Side-chain swaps in an antibody against a PilZ domain

The target was a PilZ domain-containing protein from Hyphomicrobiales.

Target sequence: MRRLKEGRVFFLDGKTVITCKVRDVSATGARLRVGESFLIPLNFLVTIPGEMDQRPAERVWVRGDEVGIRFKI

Starting antibody Fv, with heavy (HC) and light (LC) chains each numbered sequentially: VH: QVQLVQSGAEVKKPGASVKVSCKASGYNFTYYFIHWVRQAPGQGLEWIGKILTFALFKHFNQKFEDRATLTVDRSTSTVYMELSSLRSEDTAVYYCAKFRSPYFSYWGQGTTVTVSS VL: DIQMTQSPSSLSASVGDRVTITCRTSGNDNEGFAWYQQKPGKAPKLLIYNAKNLADAVPSRFSGSGSGTDYTLTISSLQPEDFATYYCQHGDNFTITFGGGTKVEIK

Predicted starting complex, target first:
């Protein structure tokens, strides 16, 4: 049985945090499910479940309540 | 291999400032946080703050917000932590560290800062 | 801010004993949870990440467990080289908090 794991989007203002669900994580990107997808900024920090640090990422596409992101690497 | 090399020990008087460097190598410095952690003699670990070069993003433990400054020199892959208005209780070993999930945590060798009158 | 309660603050045990160290956190957490070992004069060394995963080259006698607010580090059979201080670590939003530490002394 597979569970959808919770992630967080951290805005570069150092204050704003949005909870999301993390779907398709790869070495270069992920798909997030977010209730208010239009609020996700172009550049942000994201935590992937089980990681100790925040990763810089960018928004690539938005489709309904889903957001495609790419990690800075 | 990932390596963090810190500047040497410092002795300061109360009211002065100290600037500790942390030179990073072995990875893409721009996209990973450098954290600063200190440890007073006989005490536990205390997180000071972090810097991400990519966006010049900085965040501090509220305790240090007024006195700590983090800067970066991209050309040398070096982060600097400056602590001003030093007090005797700032005597500690100061570490820089790279936290990268899920596998590795890398720490500098530590820099002893002694504040004495 | 996250409150971290690490217990005990110190303990003495014999070689071969099972040792258990606990941390309790006030925060909600999906940022991962870590355990570190520190020997005198050295920087901390990562033992456990993501609450239960051994870091590279860490002996299998170390294990971690827990989720949510309660976390445990276990040393199944204490060895002489395990004399050290142990710290938990938890992240919350933009900050990191360490536990107060547990000094393990071998009798």
């Amino acid at each position: 049985m597979r569970r959808l794991k919770e992630g967080r989007v951290f805005f570069l203002d150092g204050k704003t945090v949005i909870t999301c669900k993390v779907r398709d994580v790869s070495a270069t990107g992920a798909r997030l499910r977010v209730g208010e997808s239009f609020l996700i900024p172009l550049n942000f920090l994201v935590t992937i479940p089980g990681e100790m640090d925040q990763r810089p990422a960018e928004r690539v596409w938005v489709r309904g309540d889903e957001v495609g992101i790419r990690f800075k690497i | 291999q990932v390596q963090l090399v810190q500047s040497g020990a410092e002795v300061k008087k109360p009211g002065a400032s100290v600037k500790v460097s942390c030179k990073a190598s072995g990875y893409n410095f721009t996209y990973y946080f450098i954290h600063w952690v200190r440890q007073a003699p006989g005490q536990g670990l205390e997180w000071i703050g972090k810097i991400l070069t990519f966006a010049l993003f900085k965040h501090f433990n509220q305790k240090f917000e007024d006195r700590a400054t983090l800067t970066v020199d991209r050309s040398t892959s070096t982060v600097y932590m400056e602590l001003s208005s030093l007090r005797s209780e700032d005597t500690a070993v100061y570490y820089c560290a790279k936290f990268r999930s899920p596998y590795f945590s890398y720490w500098g060798q530590g820099t002893t800062v002694t504040v004495s009158s | 801010d996250i409150q971290m309660t690490q217990s005990p603050s110190s303990l003495s045990a014999s070689v071969g004993d099972r040792v258990t160290i606990t941390c309790r956190t006030s925060g909600n957490d999906n940022e991962g949870f870590a355990w570190y070992q520190q020997k005198p004069g050295k920087a901390p060394k990562l033992l456990i990440y993501n609450a239960k995963n051994l870091a590279d080259a860490v002996p299998s006698r170390f294990s971690g467990s827990g989720s949510g607010t309660d976390y445990t580090l276990t040393i199944s059979s204490l060895q002489p080289e395990d004399f050290a201080t142990y710290y938990c670590q938890h992240g919350d939003n933009f900050t990191i908090t360490f536990g107060g530490g547990t000094k393990v002394e071998i009798k």

All structures and binding effects described here were computed, not measured.

The first design made three swaps in the starting antibody, the initial template: HC Leu52Gly, Phe99Leu and Ser101Thr. The original residues touched target Pro56, Asp53 and Glu51–Met52, respectively, with the serine hydrogen-bonding to the Met52 backbone. Together the swaps were predicted to diminish binding sharply. No reliable pose emerged, but glycine leaves no side chain to cover a proline.

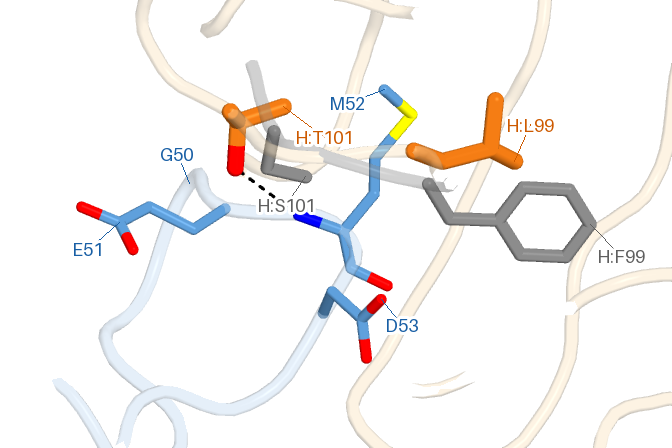
HC Ser101Thr and Phe99Leu near target Glu51, Met52 and Asp53, with old side chains gray, new ones orange and target residues blue. In every panel, a dashed line is a polar contact in that particular model; the discussion ignores those that don't recur across predictions.

LC Asn28Glu and Asn30His altered peripheral residues: the former had no steady contact, and the latter grazed target Arg8. The pair was predicted to diminish binding. The pose was uncertain, and such sparse contacts do not explain the loss.

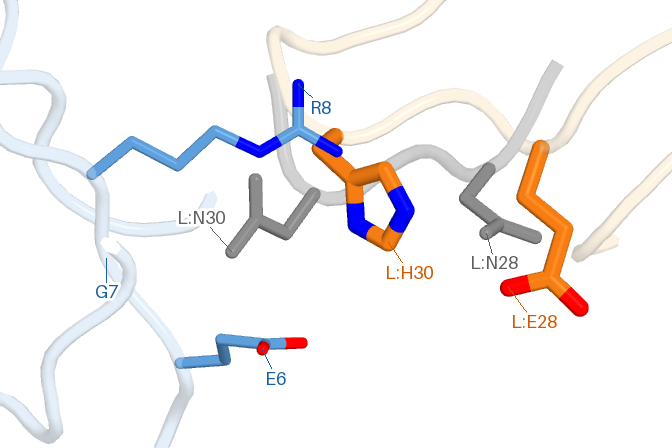
LC Asn30His and Asn28Glu, overlaid on the template pose, near target Glu6, Gly7 and Arg8.

HC Tyr31 rested against target Pro56, Lys72 and Ile73, and LC Asn50 against target Gly50. Swapping both, as HC Tyr31Phe and LC Asn50Gln, was predicted to diminish binding. Without a dependable pose, either the missing hydroxyl or the longer amide could be responsible.

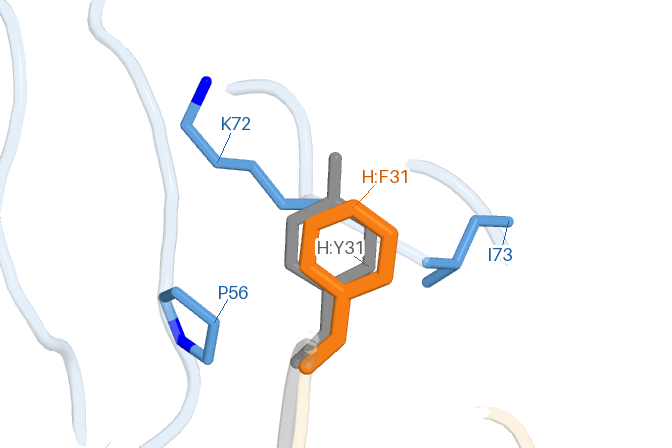
HC Tyr31Phe beside target Pro56, Lys72 and Ile73.

HC His35Lys replaced a hydrogen-bond partner of target Asp53, while LC Asn50Ser shortened the neighbor of target Gly50. Predicted binding diminished greatly, and the pose was unresolved. Although lysine complements aspartate in charge, it may not reproduce the geometry of a histidine ring.

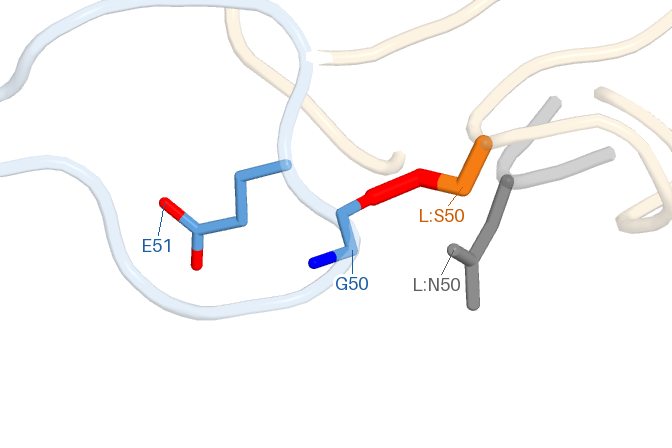
LC Asn50Ser beside target Gly50 and Glu51.

Another design combined HC Phe33Leu, HC Ser101Tyr and LC Asn50Leu, at positions contacting target Leu45, Glu51–Met52 and Gly50, respectively. It was predicted to diminish binding markedly. Its placement was doubtful, though tyrosine may have crowded a space suited to serine.

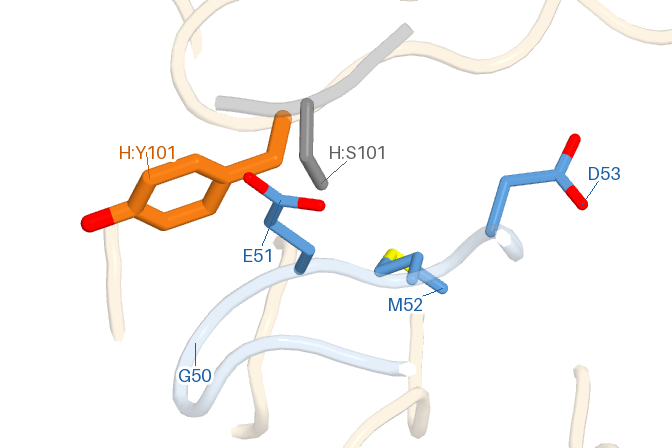
HC Ser101Tyr near target Gly50 through Asp53.

HC Tyr31Asn and Phe57Leu exchanged two aromatic residues, one against target Pro56, Lys72 and Ile73, the other against target Leu12, Gly14 and Leu45. A steep fall in binding was predicted. No pose could be trusted, but smaller side chains would plausibly cover these largely nonpolar patches less well.

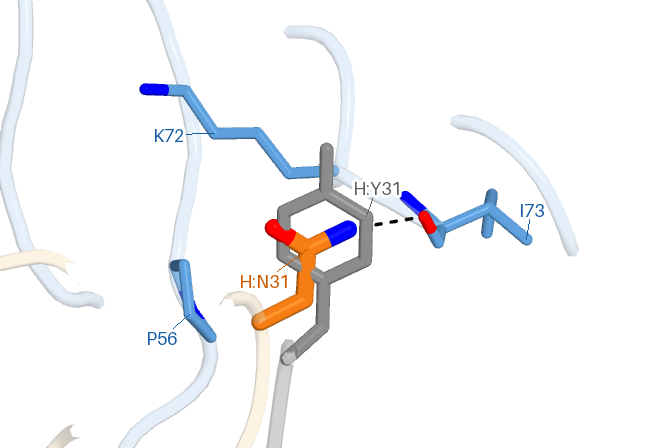
HC Tyr31Asn beside target Pro56, Lys72 and Ile73.

HC Phe33Ile, LC Asn30Phe and LC Phe94Leu came together. HC Phe33 met target Leu45, LC Asn30 brushed target Arg8, and LC Phe94 lay across target Phe10, Gly14, Lys15 and Val17. The design was predicted to diminish binding severely and had no settled pose. Branched side chains may have been poor substitutes for flat rings.

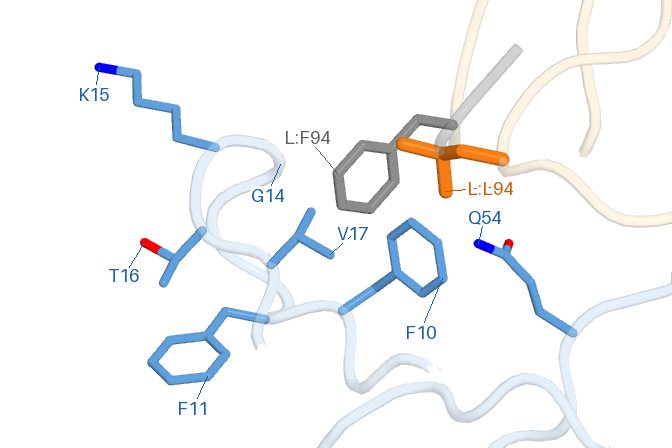
LC Phe94Leu among target Phe10, Gly14, Lys15 and Val17.

HC His35Tyr, HC Phe99Tyr and LC Ala34Leu enlarged three residues, the HC pair contacting target Asp53 and the alanine target Met52. Binding was predicted to diminish substantially. The pose was unclear; the combined bulk may have left too little room for this target loop.

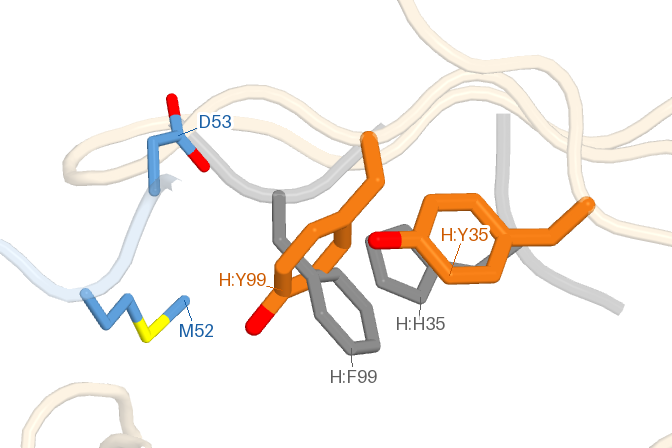
HC Phe99Tyr and His35Tyr near target Met52 and Asp53.

LC Asn30Ser accompanied LC Asn93Ala. Whereas LC Asn30 only skimmed target Arg8, LC Asn93 hydrogen-bonded to it, touched target Phe10 and Val17, and made a backbone hydrogen bond to target Gln54. The prediction was greatly diminished binding, with no credible pose. Alanine may have been too small to fill this site.

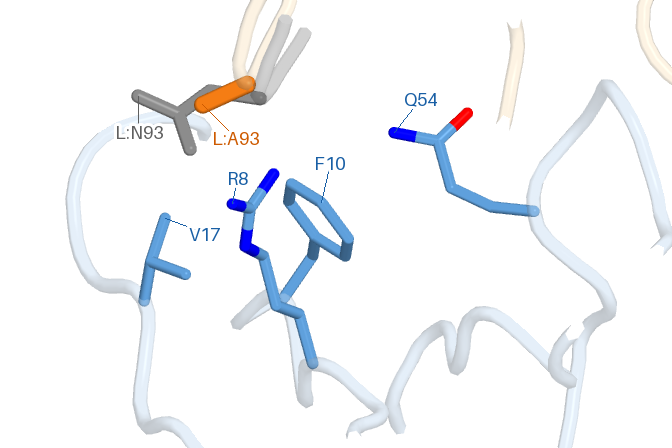
LC Asn93Ala near target Arg8, Phe10, Val17 and Gln54.

HC Tyr31Trp enlarged the ring beside target Pro56, Lys72 and Ile73. With it came LC Asn28Gln, at a position lacking steady contact, and LC Asp29Ala, at the fringe of target Arg8. These swaps were predicted to diminish binding strongly. The pose was indeterminate, leaving both a poorly fitting indole and the lost negative charge as possible causes.

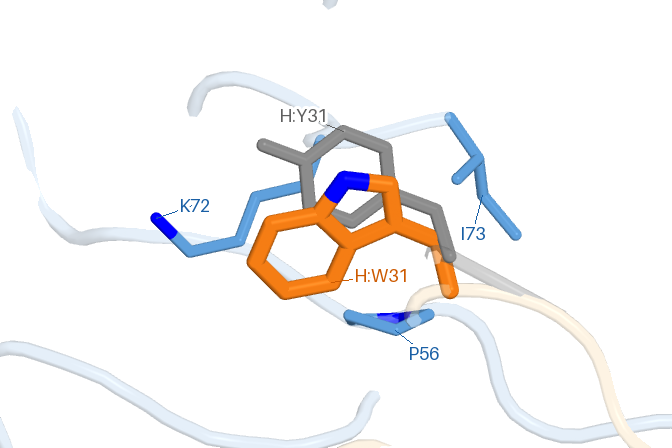
HC Tyr31Trp beside target Pro56, Lys72 and Ile73.

HC Phe54Leu changed a ring contacting target Asn43, Pro56 and Lys72. It was joined by LC Gly32Asn, just within reach of target Glu51, and LC Phe94Tyr, on the patch around target Phe10 and Val17. Diminished binding was predicted. No firm pose was found, though leucine offers less surface and a hydroxyl can be costly to bury.

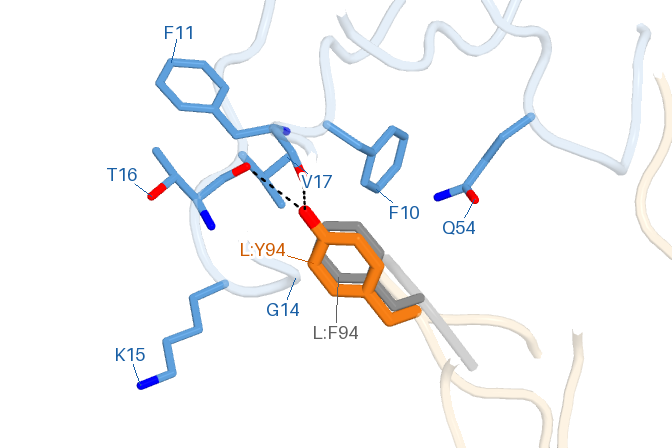
LC Phe94Tyr among target Phe10, Gly14, Lys15 and Val17.

HC Phe33Leu, Phe99Leu and Ser101His revisited the contacts with target Leu45, Asp53 and Glu51–Met52, respectively. This combination was predicted to diminish binding heavily, leaving the pose in doubt. Like threonine and tyrosine, histidine may have been too large for the serine's place, though each came with other swaps.

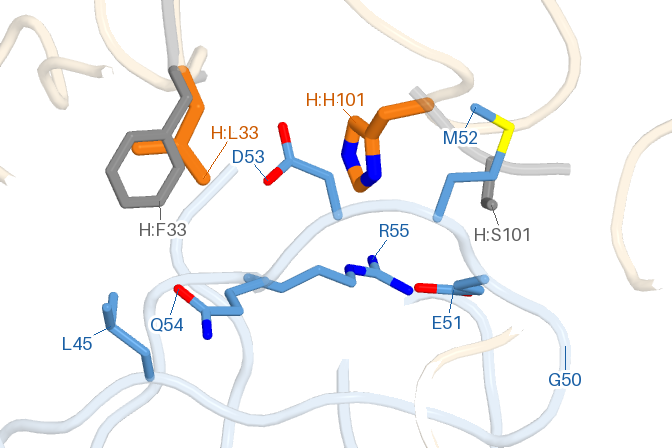
HC Ser101His and Phe33Leu, overlaid on the template pose, near target Leu45 and Gly50 through Arg55.

HC Ala55Tyr and LC Glu31Asp replaced an alanine touching target Leu12 and a glutamate salt-bridged to target Arg8. The pair was predicted to boost binding and became the template. The tyrosine retained target Leu12, reached Asn43, Leu45 and Pro56, and hydrogen-bonded to the backbone of Phe44 and Ala57. The aspartate kept the salt bridge and added target Phe10. Elsewhere, LC Tyr49 gained target Met52, while HC Phe54 lost target Pro56 and LC Asn93 lost target Phe10. Filling vacant space with a hydrogen-bonding ring probably helped, but neither swap was tested alone.

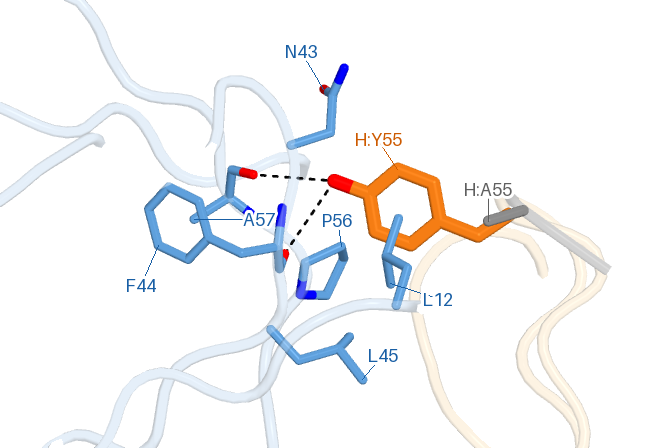
HC Ala55Tyr near target Leu12, Asn43, Phe44, Leu45, Pro56 and Ala57.

LC Asp31Gln and Asn93Met replaced the residues making a salt bridge and a hydrogen bond, respectively, to target Arg8. Predicted binding was essentially unchanged, so the template stayed. Both bonds disappeared, as did the contact of LC Tyr49 with target Met52. The glutamine still touched target Phe10, and the methionine preserved contact with target Val17 and the backbone bond to target Gln54. Packing may have mattered more here than the bonds to Arg8.

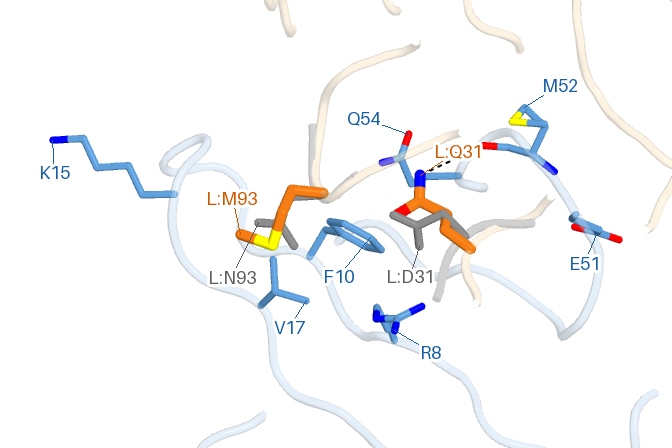
LC Asp31Gln and Asn93Met near target Arg8, Phe10, Val17 and Gln54.

In this template, HC Phe33 touched target Leu45 and Asp53, HC Phe57 target Leu12, Gly14 and Leu45, and LC Asn30 target Arg8. Their swaps, HC Phe33Met, HC Phe57Leu and LC Asn30Asp, were predicted to diminish binding drastically. The pose was unreliable, but losing both rings around target Leu45 is a plausible cause.

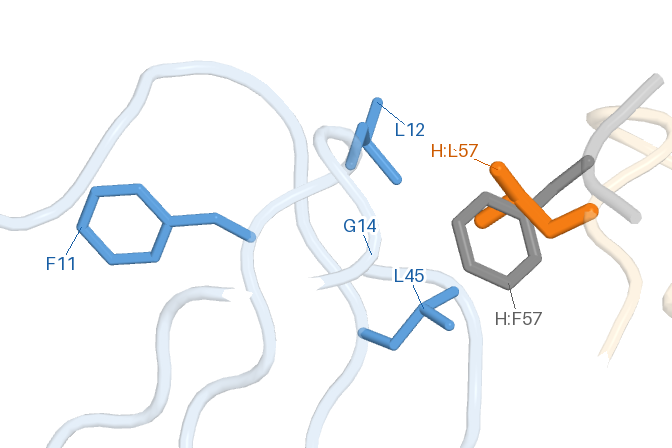
HC Phe57Leu near target Leu12, Gly14 and Leu45.

HC Tyr31Ser removed the ring against target Lys72 and Ile73, while HC Phe99Trp expanded one that lightly touched target Met52 and Asp53. A large drop in binding was predicted, with no convincing pose. Lost coverage at one site or crowding at the other could account for it.

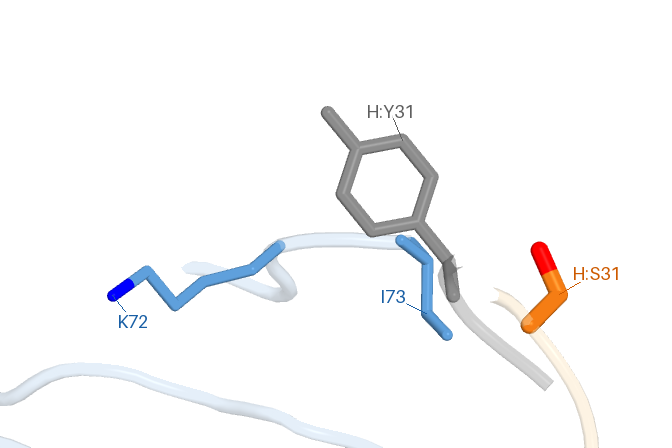
HC Tyr31Ser beside target Lys72 and Ile73.

LC Asp31Ser, Gly91Tyr and Asn93Asp were made together. The original aspartate paired with target Arg8 and touched Phe10, the glycine had no lasting contact, and the asparagine bonded to target Arg8 and Gln54 and touched Val17. The design was predicted to boost binding greatly and became the template. In a shifted pose, LC Asp93 took over the Arg8 salt bridge, touched target Phe10, hydrogen-bonded to Thr47 and kept the backbone bond to Gln54. LC Tyr91 covered target Glu51 and Met52 and hydrogen-bonded to the Gly50 backbone, while LC Ser31 made a backbone bond to target Lys5. HC Leu52 moved from target Pro56 to Leu45, which HC Phe33 released. The added ring and relocated charge probably contributed, although their effects could not be separated.

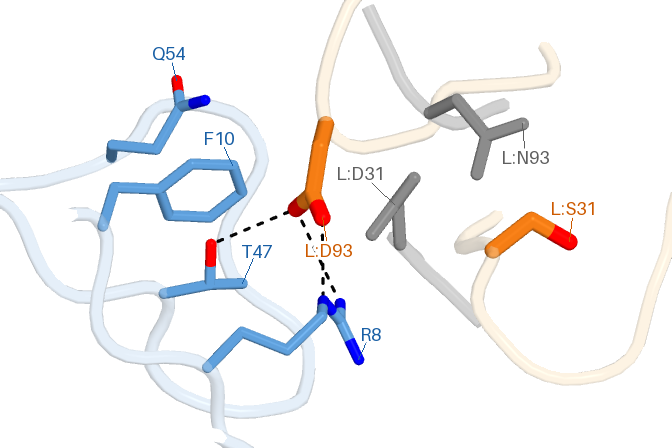
LC Asn93Asp and Asp31Ser near target Arg8, Phe10, Thr47 and Gln54, with the old binder overlaid on the new pose.

That design was the best overall, with a confidently modelled interface and far stronger predicted binding than the start. It carried HC Ala55Tyr and LC Glu31Ser, Gly91Tyr and Asn93Asp.

Final sequence: VH: QVQLVQSGAEVKKPGASVKVSCKASGYNFTYYFIHWVRQAPGQGLEWIGKILTFYLFKHFNQKFEDRATLTVDRSTSTVYMELSSLRSEDTAVYYCAKFRSPYFSYWGQGTTVTVSS VL: DIQMTQSPSSLSASVGDRVTITCRTSGNDNSGFAWYQQKPGKAPKLLIYNAKNLADAVPSRFSGSGSGTDYTLTISSLQPEDFATYYCQHYDDFTITFGGGTKVEIK

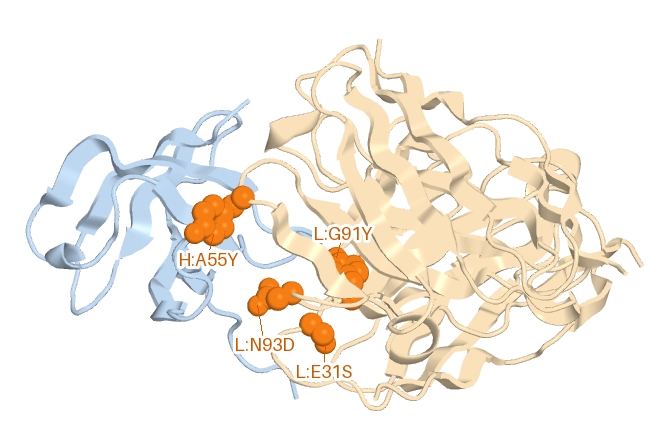
The final complex, with the target pale blue, the binder pale orange and side chains differing from the start as orange spheres.

The predictions favored aromatic coverage of the target's nonpolar surface: HC Tyr31 and Phe54 around Pro56 and Lys72, HC Phe54, Tyr55 and Phe57 across Leu12 and Leu45, and LC Phe94 on Phe10. They also favored enclosing the target's Gly50–Gln54 loop, with LC Tyr91 and HC Phe99 at Met52, and HC Phe33, His35 and the salt-bridging Lys50 at Asp53. A short acidic side chain at LC position 93 suited target Arg8 and Thr47, while LC position 31 needed no charge.

Both predicted gains included a tyrosine, able to pack and to bond with target backbone, in place of alanine or glycine. The predictions disfavored designs that replaced existing interface rings, enlarged HC Ser101 or cut LC position 93 to alanine. Because swaps always came in groups, these preferences remain inferences.